Mutating a nanobody against a PRC-barrel domain protein

The nanobody covered a patch of loops and helices on a PRC-barrel domain containing protein from Burkholderiaceae. This surface offered prolines and aromatic rings to pack against, backbone groups for hydrogen bonds, and a few charged side chains. Every structure and binding effect described here is a computed estimate, and none was measured.

Target sequence: MTTLHTPDRPVDDGNGGKLVEHDSGDEPGPMVTTTDGLKGSKIVASDGEDVGSVFDIVLDLHHGRIAYAVASSGGTGEMLCAIPWNAMKYDIGDKSFHLDVTAAHVKGTPGFDDEHWPVMTQSRWGMSLHQYYNRTPYWVAG

Starting nanobody: DVQLQASGGGSVQAGGSLRLSCVASQNISSNFAVGWYRQVPGSQRERVALIILGVTEYAGSVEGRFTISRDNAKNSIYLQMNNLKPEDSAVYYCRAMLSSSYWGQGTQVTVSS

The two are predicted to dock like this:
Amino acid sequence: MTTLHTPDRPVDDGNGGKLVEHDSGDEPGPMVTTTDGLKGSKIVASDGEDVGSVFDIVLDLHHGRIAYAVASSGGTGEMLCAIPWNAMKYDIGDKSFHLDVTAAHVKGTPGFDDEHWPVMTQSRWGMSLHQYYNRTPYWVAG
Amino acid sequence: DVQLQASGGGSVQAGGSLRLSCVASQNISSNFAVGWYRQVPGSQRERVALIILGVTEYAGSVEGRFTISRDNAKNSIYLQMNNLKPEDSAVYYCRAMLSSSYWGQGTQVTVSS
């Protein structure tokens, strides 16, 4: 389940660091961000290894859902990989995404370059990727 | 580190067929995406065919004429090219992709009208 996060105000006295219980008299509003606000966020595997950062966010316009994060490990010639959104948990405290699989597990999926993305609209591709992460595809989950 | 060696290129007349082969130096498991790319001088490499996560994709210009396949027992990737056209003339490169990407050295295909 994706946890809502505070806007980019991480100081203990600002909107980010003080949004919880500090806004006197008002209920906190929805925790929202832009896709640009997510890009560059670190992705951390269950073994504590850094598997890269968010390069892009893939939206499913038909279902109104976030389908995948596309991760990049940086470096010249590095491949991109897709990670199902429902395989990640966002940690507001450290502003990073966490996986319940190891870095080796993430690196065992095929990559792609940013000029030649796979066709992500085929259900077999998405089903295979979700199965690899032990998740029900988001479009099937009730 | 994976090394790929492509072969099977050559000269044919339009309407002909060729079969390209690409042999990997190590076992390329089914988790690798595998593909064929082509390049004419002065242009970027274009993806011609791809197998990724059990899905096969083709460039529109070759769909119905080209078939990519792989034989994991032989660590090999193939491209069957039928009904070749002069515009298919290029250097063809095989590629294997996991967390890193590996390229073959290329094999020239020349189709004369």

Residues are numbered sequentially along each chain, not by an antibody scheme. All mutations were in the nanobody, and each design was built from and compared with the best design so far.

1. Threonine in place of Arg95, in CDR3, made predicted binding much weaker. Arginine had formed a salt bridge with the target's Asp113, which short, neutral threonine could not supply. The model found no reliable pose.

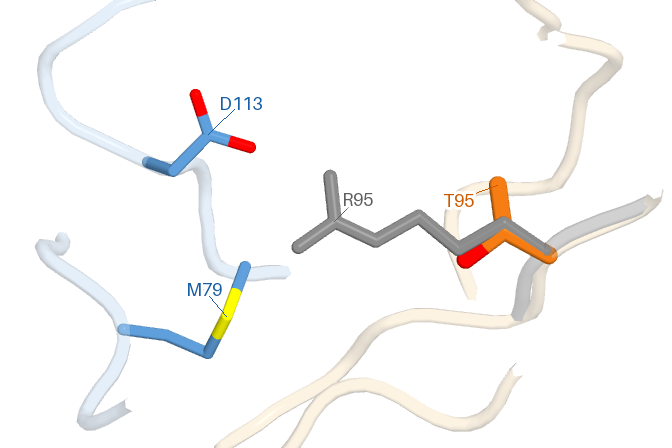
Threonine in place of Arg95, laid onto the earlier pose near Met79 and Asp113, with the old side chain gray, the new one orange and target residues blue. Each close-up shows one of several predicted models, with close polar atoms joined by dashes; some don't hold up in repeat predictions, and the text doesn't count them.

2. With serine in place of Arg95, predicted binding was again much weaker and the pose uncertain. Like threonine, serine probably lacked both the reach and the charge to engage the target's Asp113.

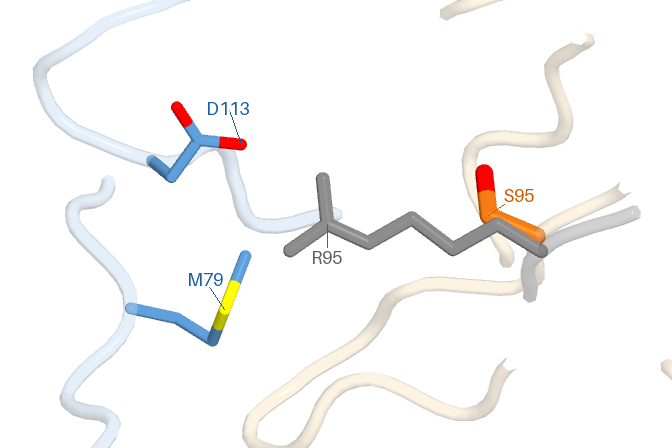
Serine in place of Arg95, with the target's Met79 and Asp113.

3. Tryptophan in place of Glu57, in CDR2, weakened predicted binding sharply. Glutamate had rested against the target's Pro118 and Val119 and hydrogen-bonded to the Val119 backbone. No dependable pose emerged, perhaps because the bulky ring could not reproduce that polar fit.

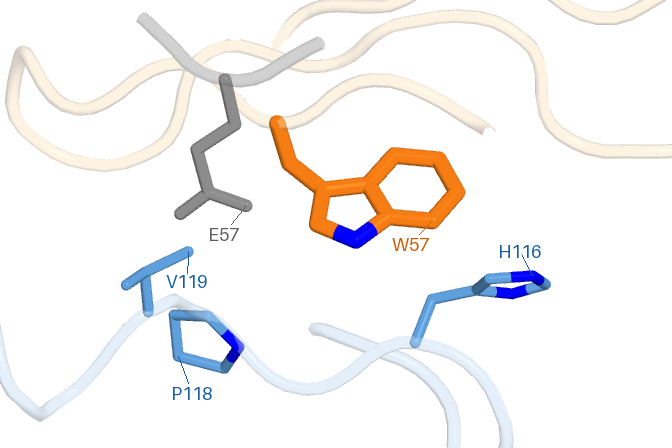
Tryptophan in place of Glu57, with the target's His116, Pro118 and Val119.

4. Leucine in place of Ile52, in CDR2, gave much weaker predicted binding. Isoleucine had packed against the target's Pro110 and Pro118. Leucine differs only in its branching, yet the nanobody could not be placed with confidence, suggesting that shape mattered here.

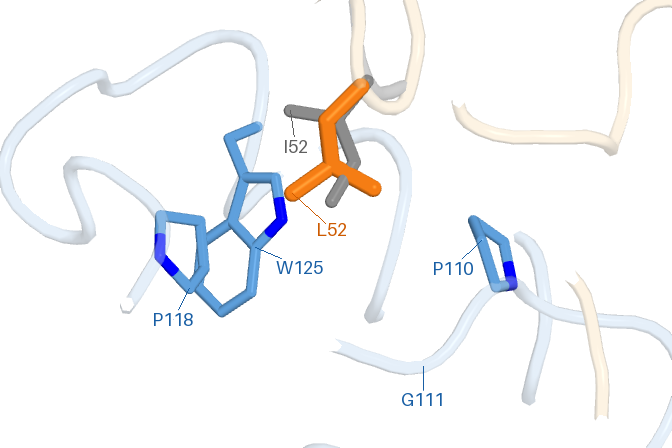
Leucine in place of Ile52, with the target's Pro110, Pro118 and Trp125.

5. Asparagine in place of Ile52 strengthened predicted binding. It kept the contact with the target's Pro110, gave up Pro118 and added a hydrogen bond to Trp125. That bond may have outweighed the lost packing, which included the nanobody's Tyr37 against the target's His116. This became the best design so far.

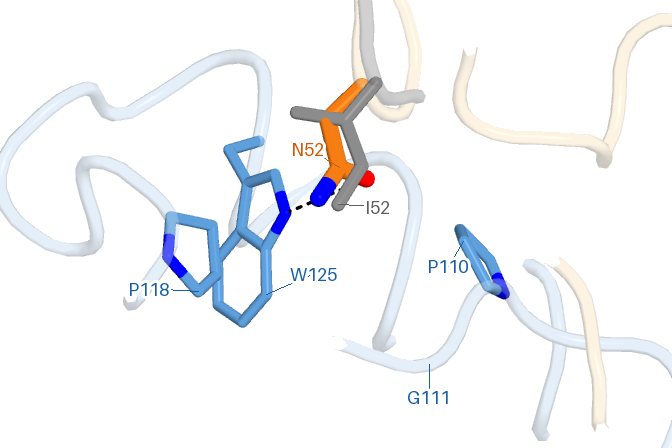
Asparagine in place of Ile52, with the target's Pro110, Pro118 and Trp125.

6. For aspartate in place of Ser99, in CDR3, predicted binding was weaker. Both residues lay against the target's Lys107, but no salt bridge formed despite the opposite charges. The contacts left the decline unexplained, and serine stayed.

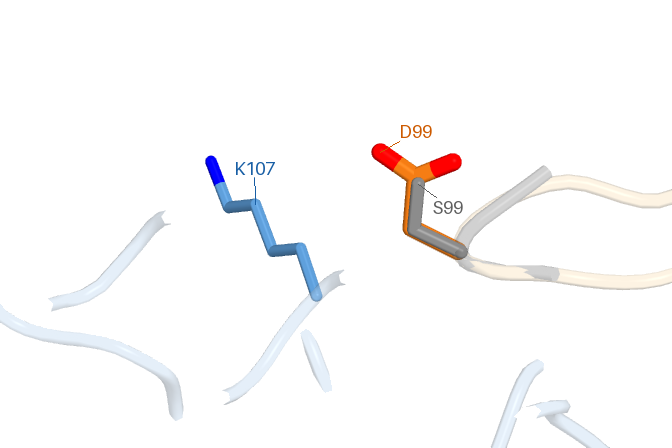
Aspartate in place of Ser99, with the target's Lys107.

7. Phenylalanine in place of Met97, in CDR3, left predicted binding about the same. The ring touched the target's Pro110, whereas methionine had touched Met79. Elsewhere the nanobody gained contacts with the target's Val119, Ser128 and Tyr132 but lost hydrogen bonds to Arg124 and Trp125 and some packing on His116. These shifts apparently balanced, and methionine was retained.

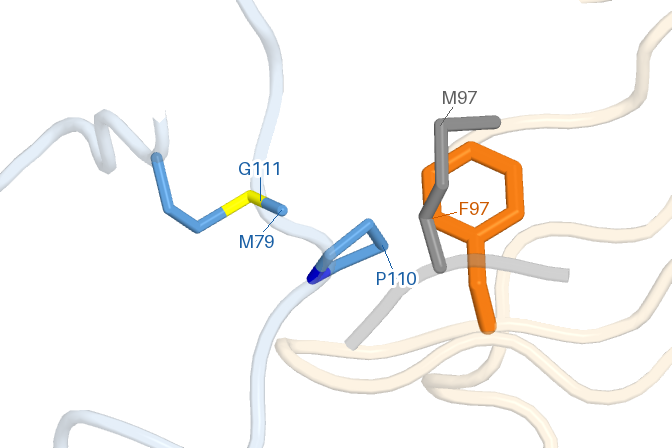
Phenylalanine in place of Met97, with the target's Met79, Pro110 and Gly111.

8. Isoleucine in place of Ala33, in CDR1, left predicted binding far weaker, with no trustworthy pose. Alanine's methyl group had sat against the target's Pro110, where there was probably little room for more.

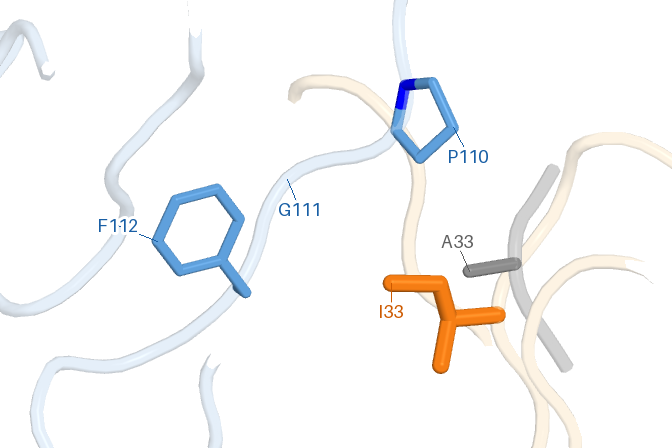
Isoleucine in place of Ala33, with the target's Pro110, Gly111 and Phe112.

9. This design combined aspartate in place of Asn52, methionine in place of Leu53 and alanine in place of Ser99, and predicted binding was weaker. Aspartate kept the hydrogen bond to the target's Trp125, methionine added packing on Ser128, and alanine still touched Lys107. However, the nanobody's Glu57 lost its bond to the target's Val119 backbone, and its Met97 left the target's Met79. No single mutation could be blamed, and none was kept.

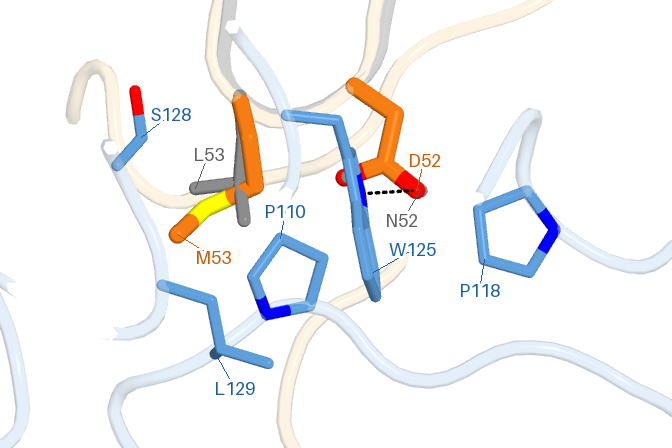
Aspartate in place of Asn52 and methionine in place of Leu53, with the target's Pro110, Trp125, Ser128 and Leu129.

10. Threonine in place of Phe32, in CDR1, produced much weaker predicted binding and no settled pose. Phenylalanine had only grazed the target's Pro110, so direct contact hardly explained the loss. The ring may have supported the nanobody's own loop.

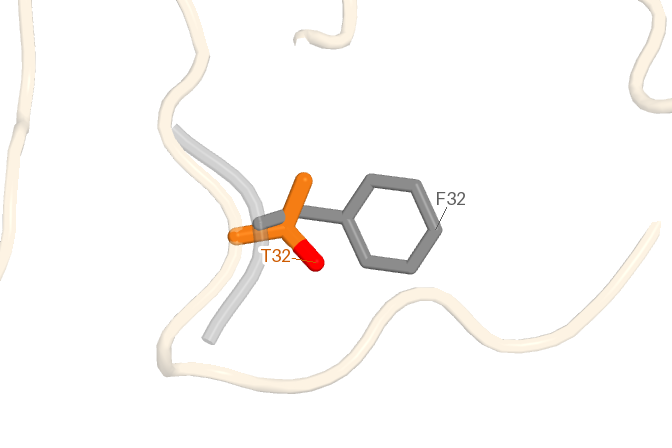
Threonine in place of Phe32, laid onto the earlier pose, with no target residue near enough to draw.

11. With lysine in place of Arg95, predicted binding was far weaker. The salt bridge to the target's Asp113 survived, although the nanobody's Asn52 slipped off the target's Pro110. Positive charge alone thus seemed insufficient. Arginine's length and flat, hydrogen-bonding tip, absent from all three replacements, may have mattered too.

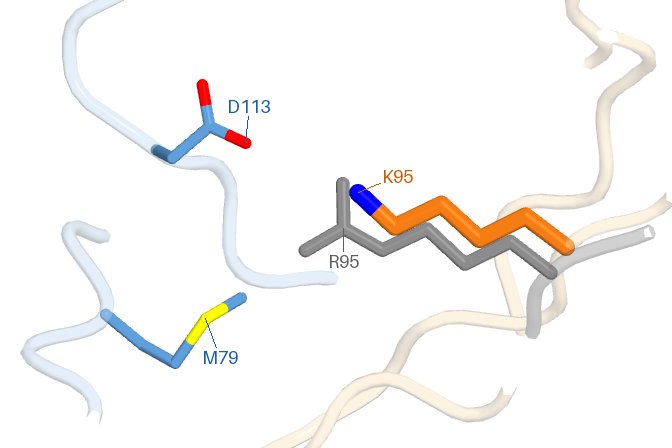
Lysine in place of Arg95, with the target's Met79 and Asp113.

12. Arginine in place of Ala33, asparagine in place of Leu53 and threonine in place of Ser99 together made predicted binding much weaker. The pose was unreliable. Arginine may have crowded the target's Pro110, and asparagine was a polar substitute for a leucine that had packed on Pro110, Trp125 and Leu129. The three effects could not be separated.

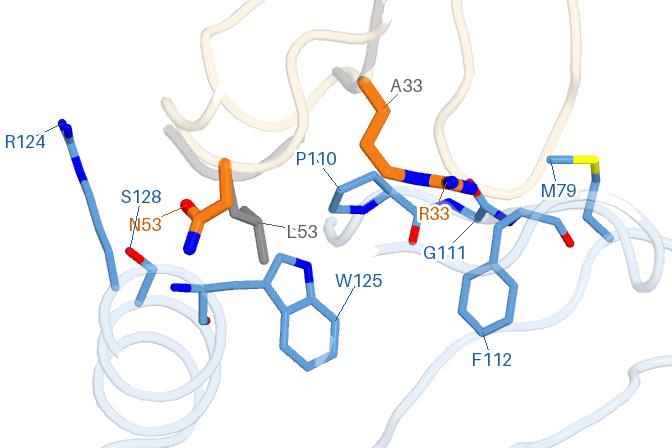
Arginine in place of Ala33 and asparagine in place of Leu53, laid onto the earlier pose near the target's Pro110, Phe112 and Trp125.

13. Histidine in place of Ala33 also greatly weakened predicted binding and gave no credible pose. Every larger residue tried here, whether nonpolar, charged or aromatic, had fared badly, which pointed to limited space beside the target's Pro110.

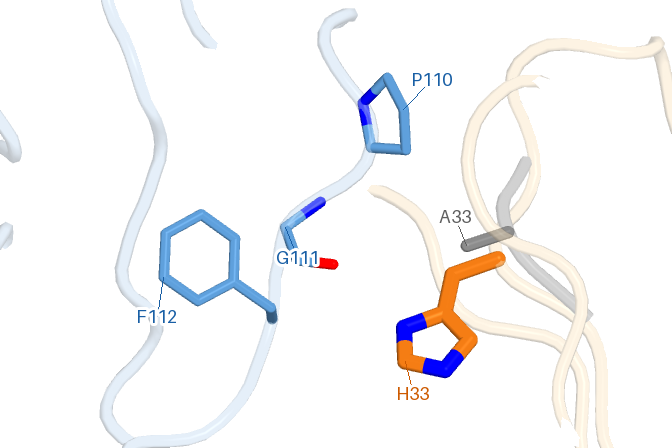
Histidine in place of Ala33, with the target's Pro110, Gly111 and Phe112.

14. Glutamine in place of Glu57 gave stronger predicted binding. It preserved the hydrogen bond to the target's Val119 backbone, and both it and the nanobody's Asn52 gained packing on the target's Pro118. A neutral amide of glutamate's size probably settled more easily against these nonpolar residues. The mutation joined Asn52 in the best design so far.

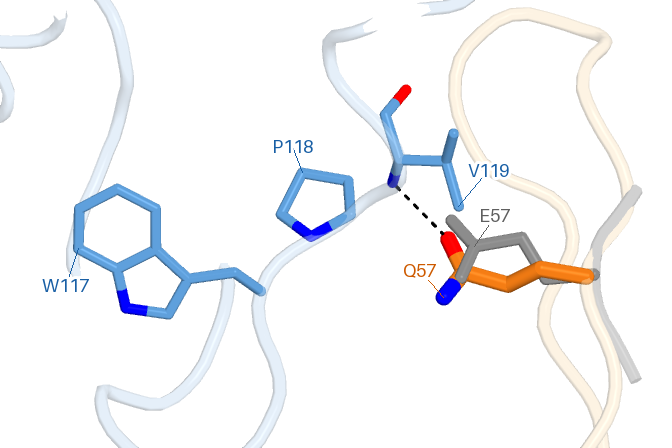
Glutamine in place of Glu57, with the target's Trp117, Pro118 and Val119.

15. Tryptophan in place of Asn52 made predicted binding far weaker. Asparagine had nestled among the target's Pro110, Pro118 and Trp125, hydrogen-bonding to the last. The rigid double ring was probably too large for that space, and no convincing pose was found.

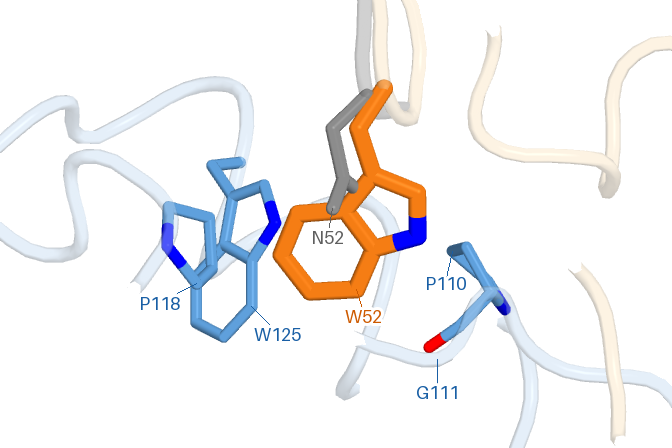
Tryptophan in place of Asn52, laid onto the earlier pose near the target's Pro110, Pro118 and Trp125.

16. With alanine in place of Val55, in CDR2, predicted binding became stronger. Alanine still touched the target's Arg124 and Trp125, but not Gln122. Some packing on the target's Pro118 and Lys107 was lost, while the backbone of the nanobody's Arg45, Leu53 and Thr56 gained hydrogen bonds to the target's His116, Ser128 and Gln122, respectively. The smaller side chain may have let the backbone approach more closely, and it was carried forward.

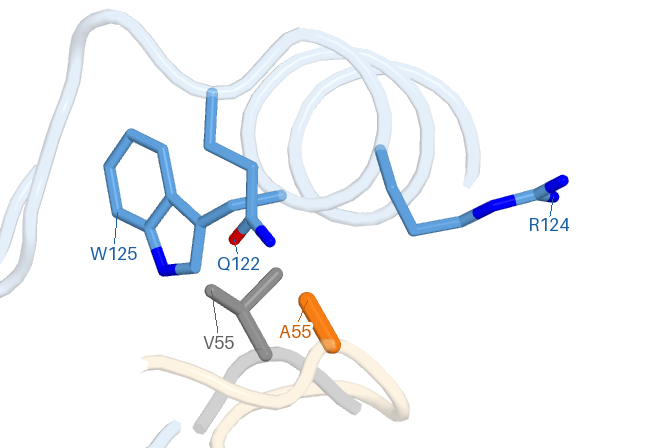
Alanine in place of Val55, with the target's Gln122, Arg124 and Trp125.

17. Arginine in place of Leu98, in CDR3, resulted in much weaker predicted binding. It kept leucine's contact with the target's Gly108 and the backbone hydrogen bond to Gly111, but lost Thr109. The nanobody's Ser101 also parted from the target's Met79. Arginine perhaps lay less well along this stretch, though these small losses hardly explained so large a drop.

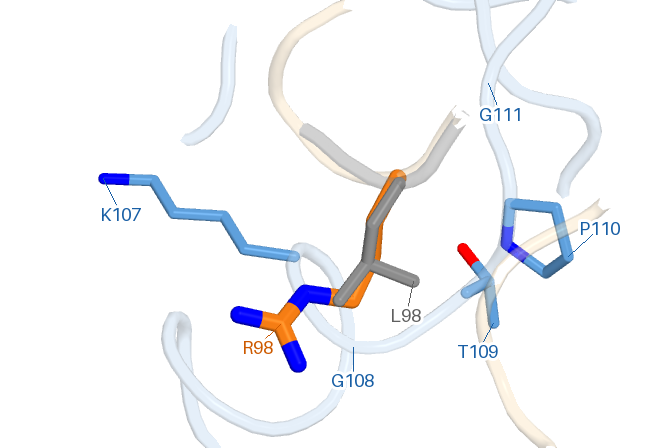
Arginine in place of Leu98, with the target's Lys107 through Gly111.

18. Methionine in place of Asn52, phenylalanine in place of Leu53 and arginine in place of Leu98 together strengthened predicted binding. Methionine kept the target's Pro110 and Trp125 and also reached Phe112 and Pro118. Phenylalanine retained leucine's contacts and added packing on Ser128 and Tyr132. Arginine touched only Gly108, losing Thr109 and the bond to Gly111, and the nanobody's Ala33 came off the target's Pro110. Since arginine alone had been harmful, the gain probably came from the CDR2 pair, though neither was tested singly. All three were kept.

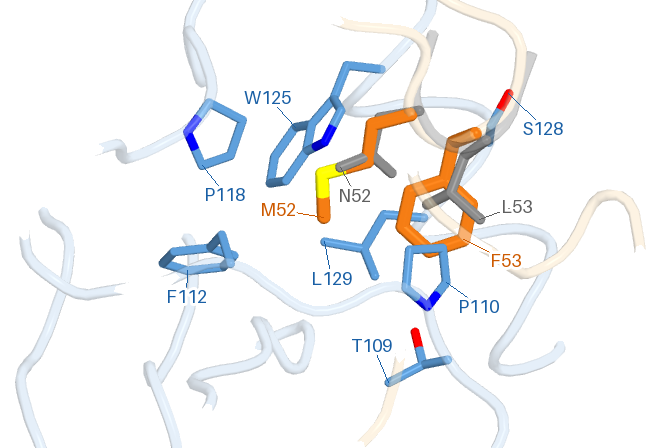
Methionine in place of Asn52 and phenylalanine in place of Leu53, with the target's Pro110, Phe112, Pro118, Trp125 and Leu129.

That design was the best overall, with a confidently modelled interface and far stronger predicted binding than the starting nanobody. It differed from the start by Met52, Phe53, Ala55, Gln57 and Arg98.

Final nanobody: DVQLQASGGGSVQAGGSLRLSCVASQNISSNFAVGWYRQVPGSQRERVALIMFGATQYAGSVEGRFTISRDNAKNSIYLQMNNLKPEDSAVYYCRAMRSSSYWGQGTQVTVSS

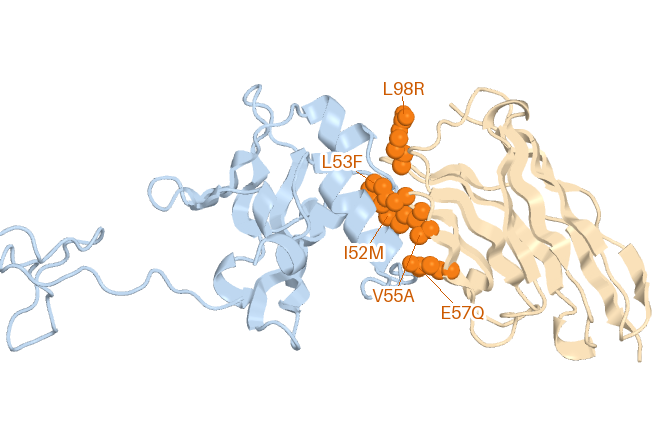
The final complex, with the target pale blue, the nanobody pale orange and the mutated side chains as orange spheres.

For this target, the predictions favored a CDR2 fitted closely to the nonpolar surface around Pro110, Phe112, Pro118, Trp125, Leu129 and Tyr132. Nanobody position 52 did well with asparagine, or with flexible methionine paired with phenylalanine at 53. Small alanine suited position 55, and neutral glutamine suited 57, where it bonded to the target's Val119 backbone and Gln122. In CDR3, position 95 needed arginine opposite the target's Asp113. The framework's Tyr37, Arg45 and Arg47 engaged the target's His116 throughout the final pose's framework contact, though they were never varied.

The predictions argued against replacing Arg95, even with lysine, enlarging Ala33 or trading Phe32 for threonine. They also disfavored leucine at 52, tryptophan at 52 or 57, and aspartate at 99. Arginine at 98 belonged to the best design, but on its own the predictions clearly preferred leucine.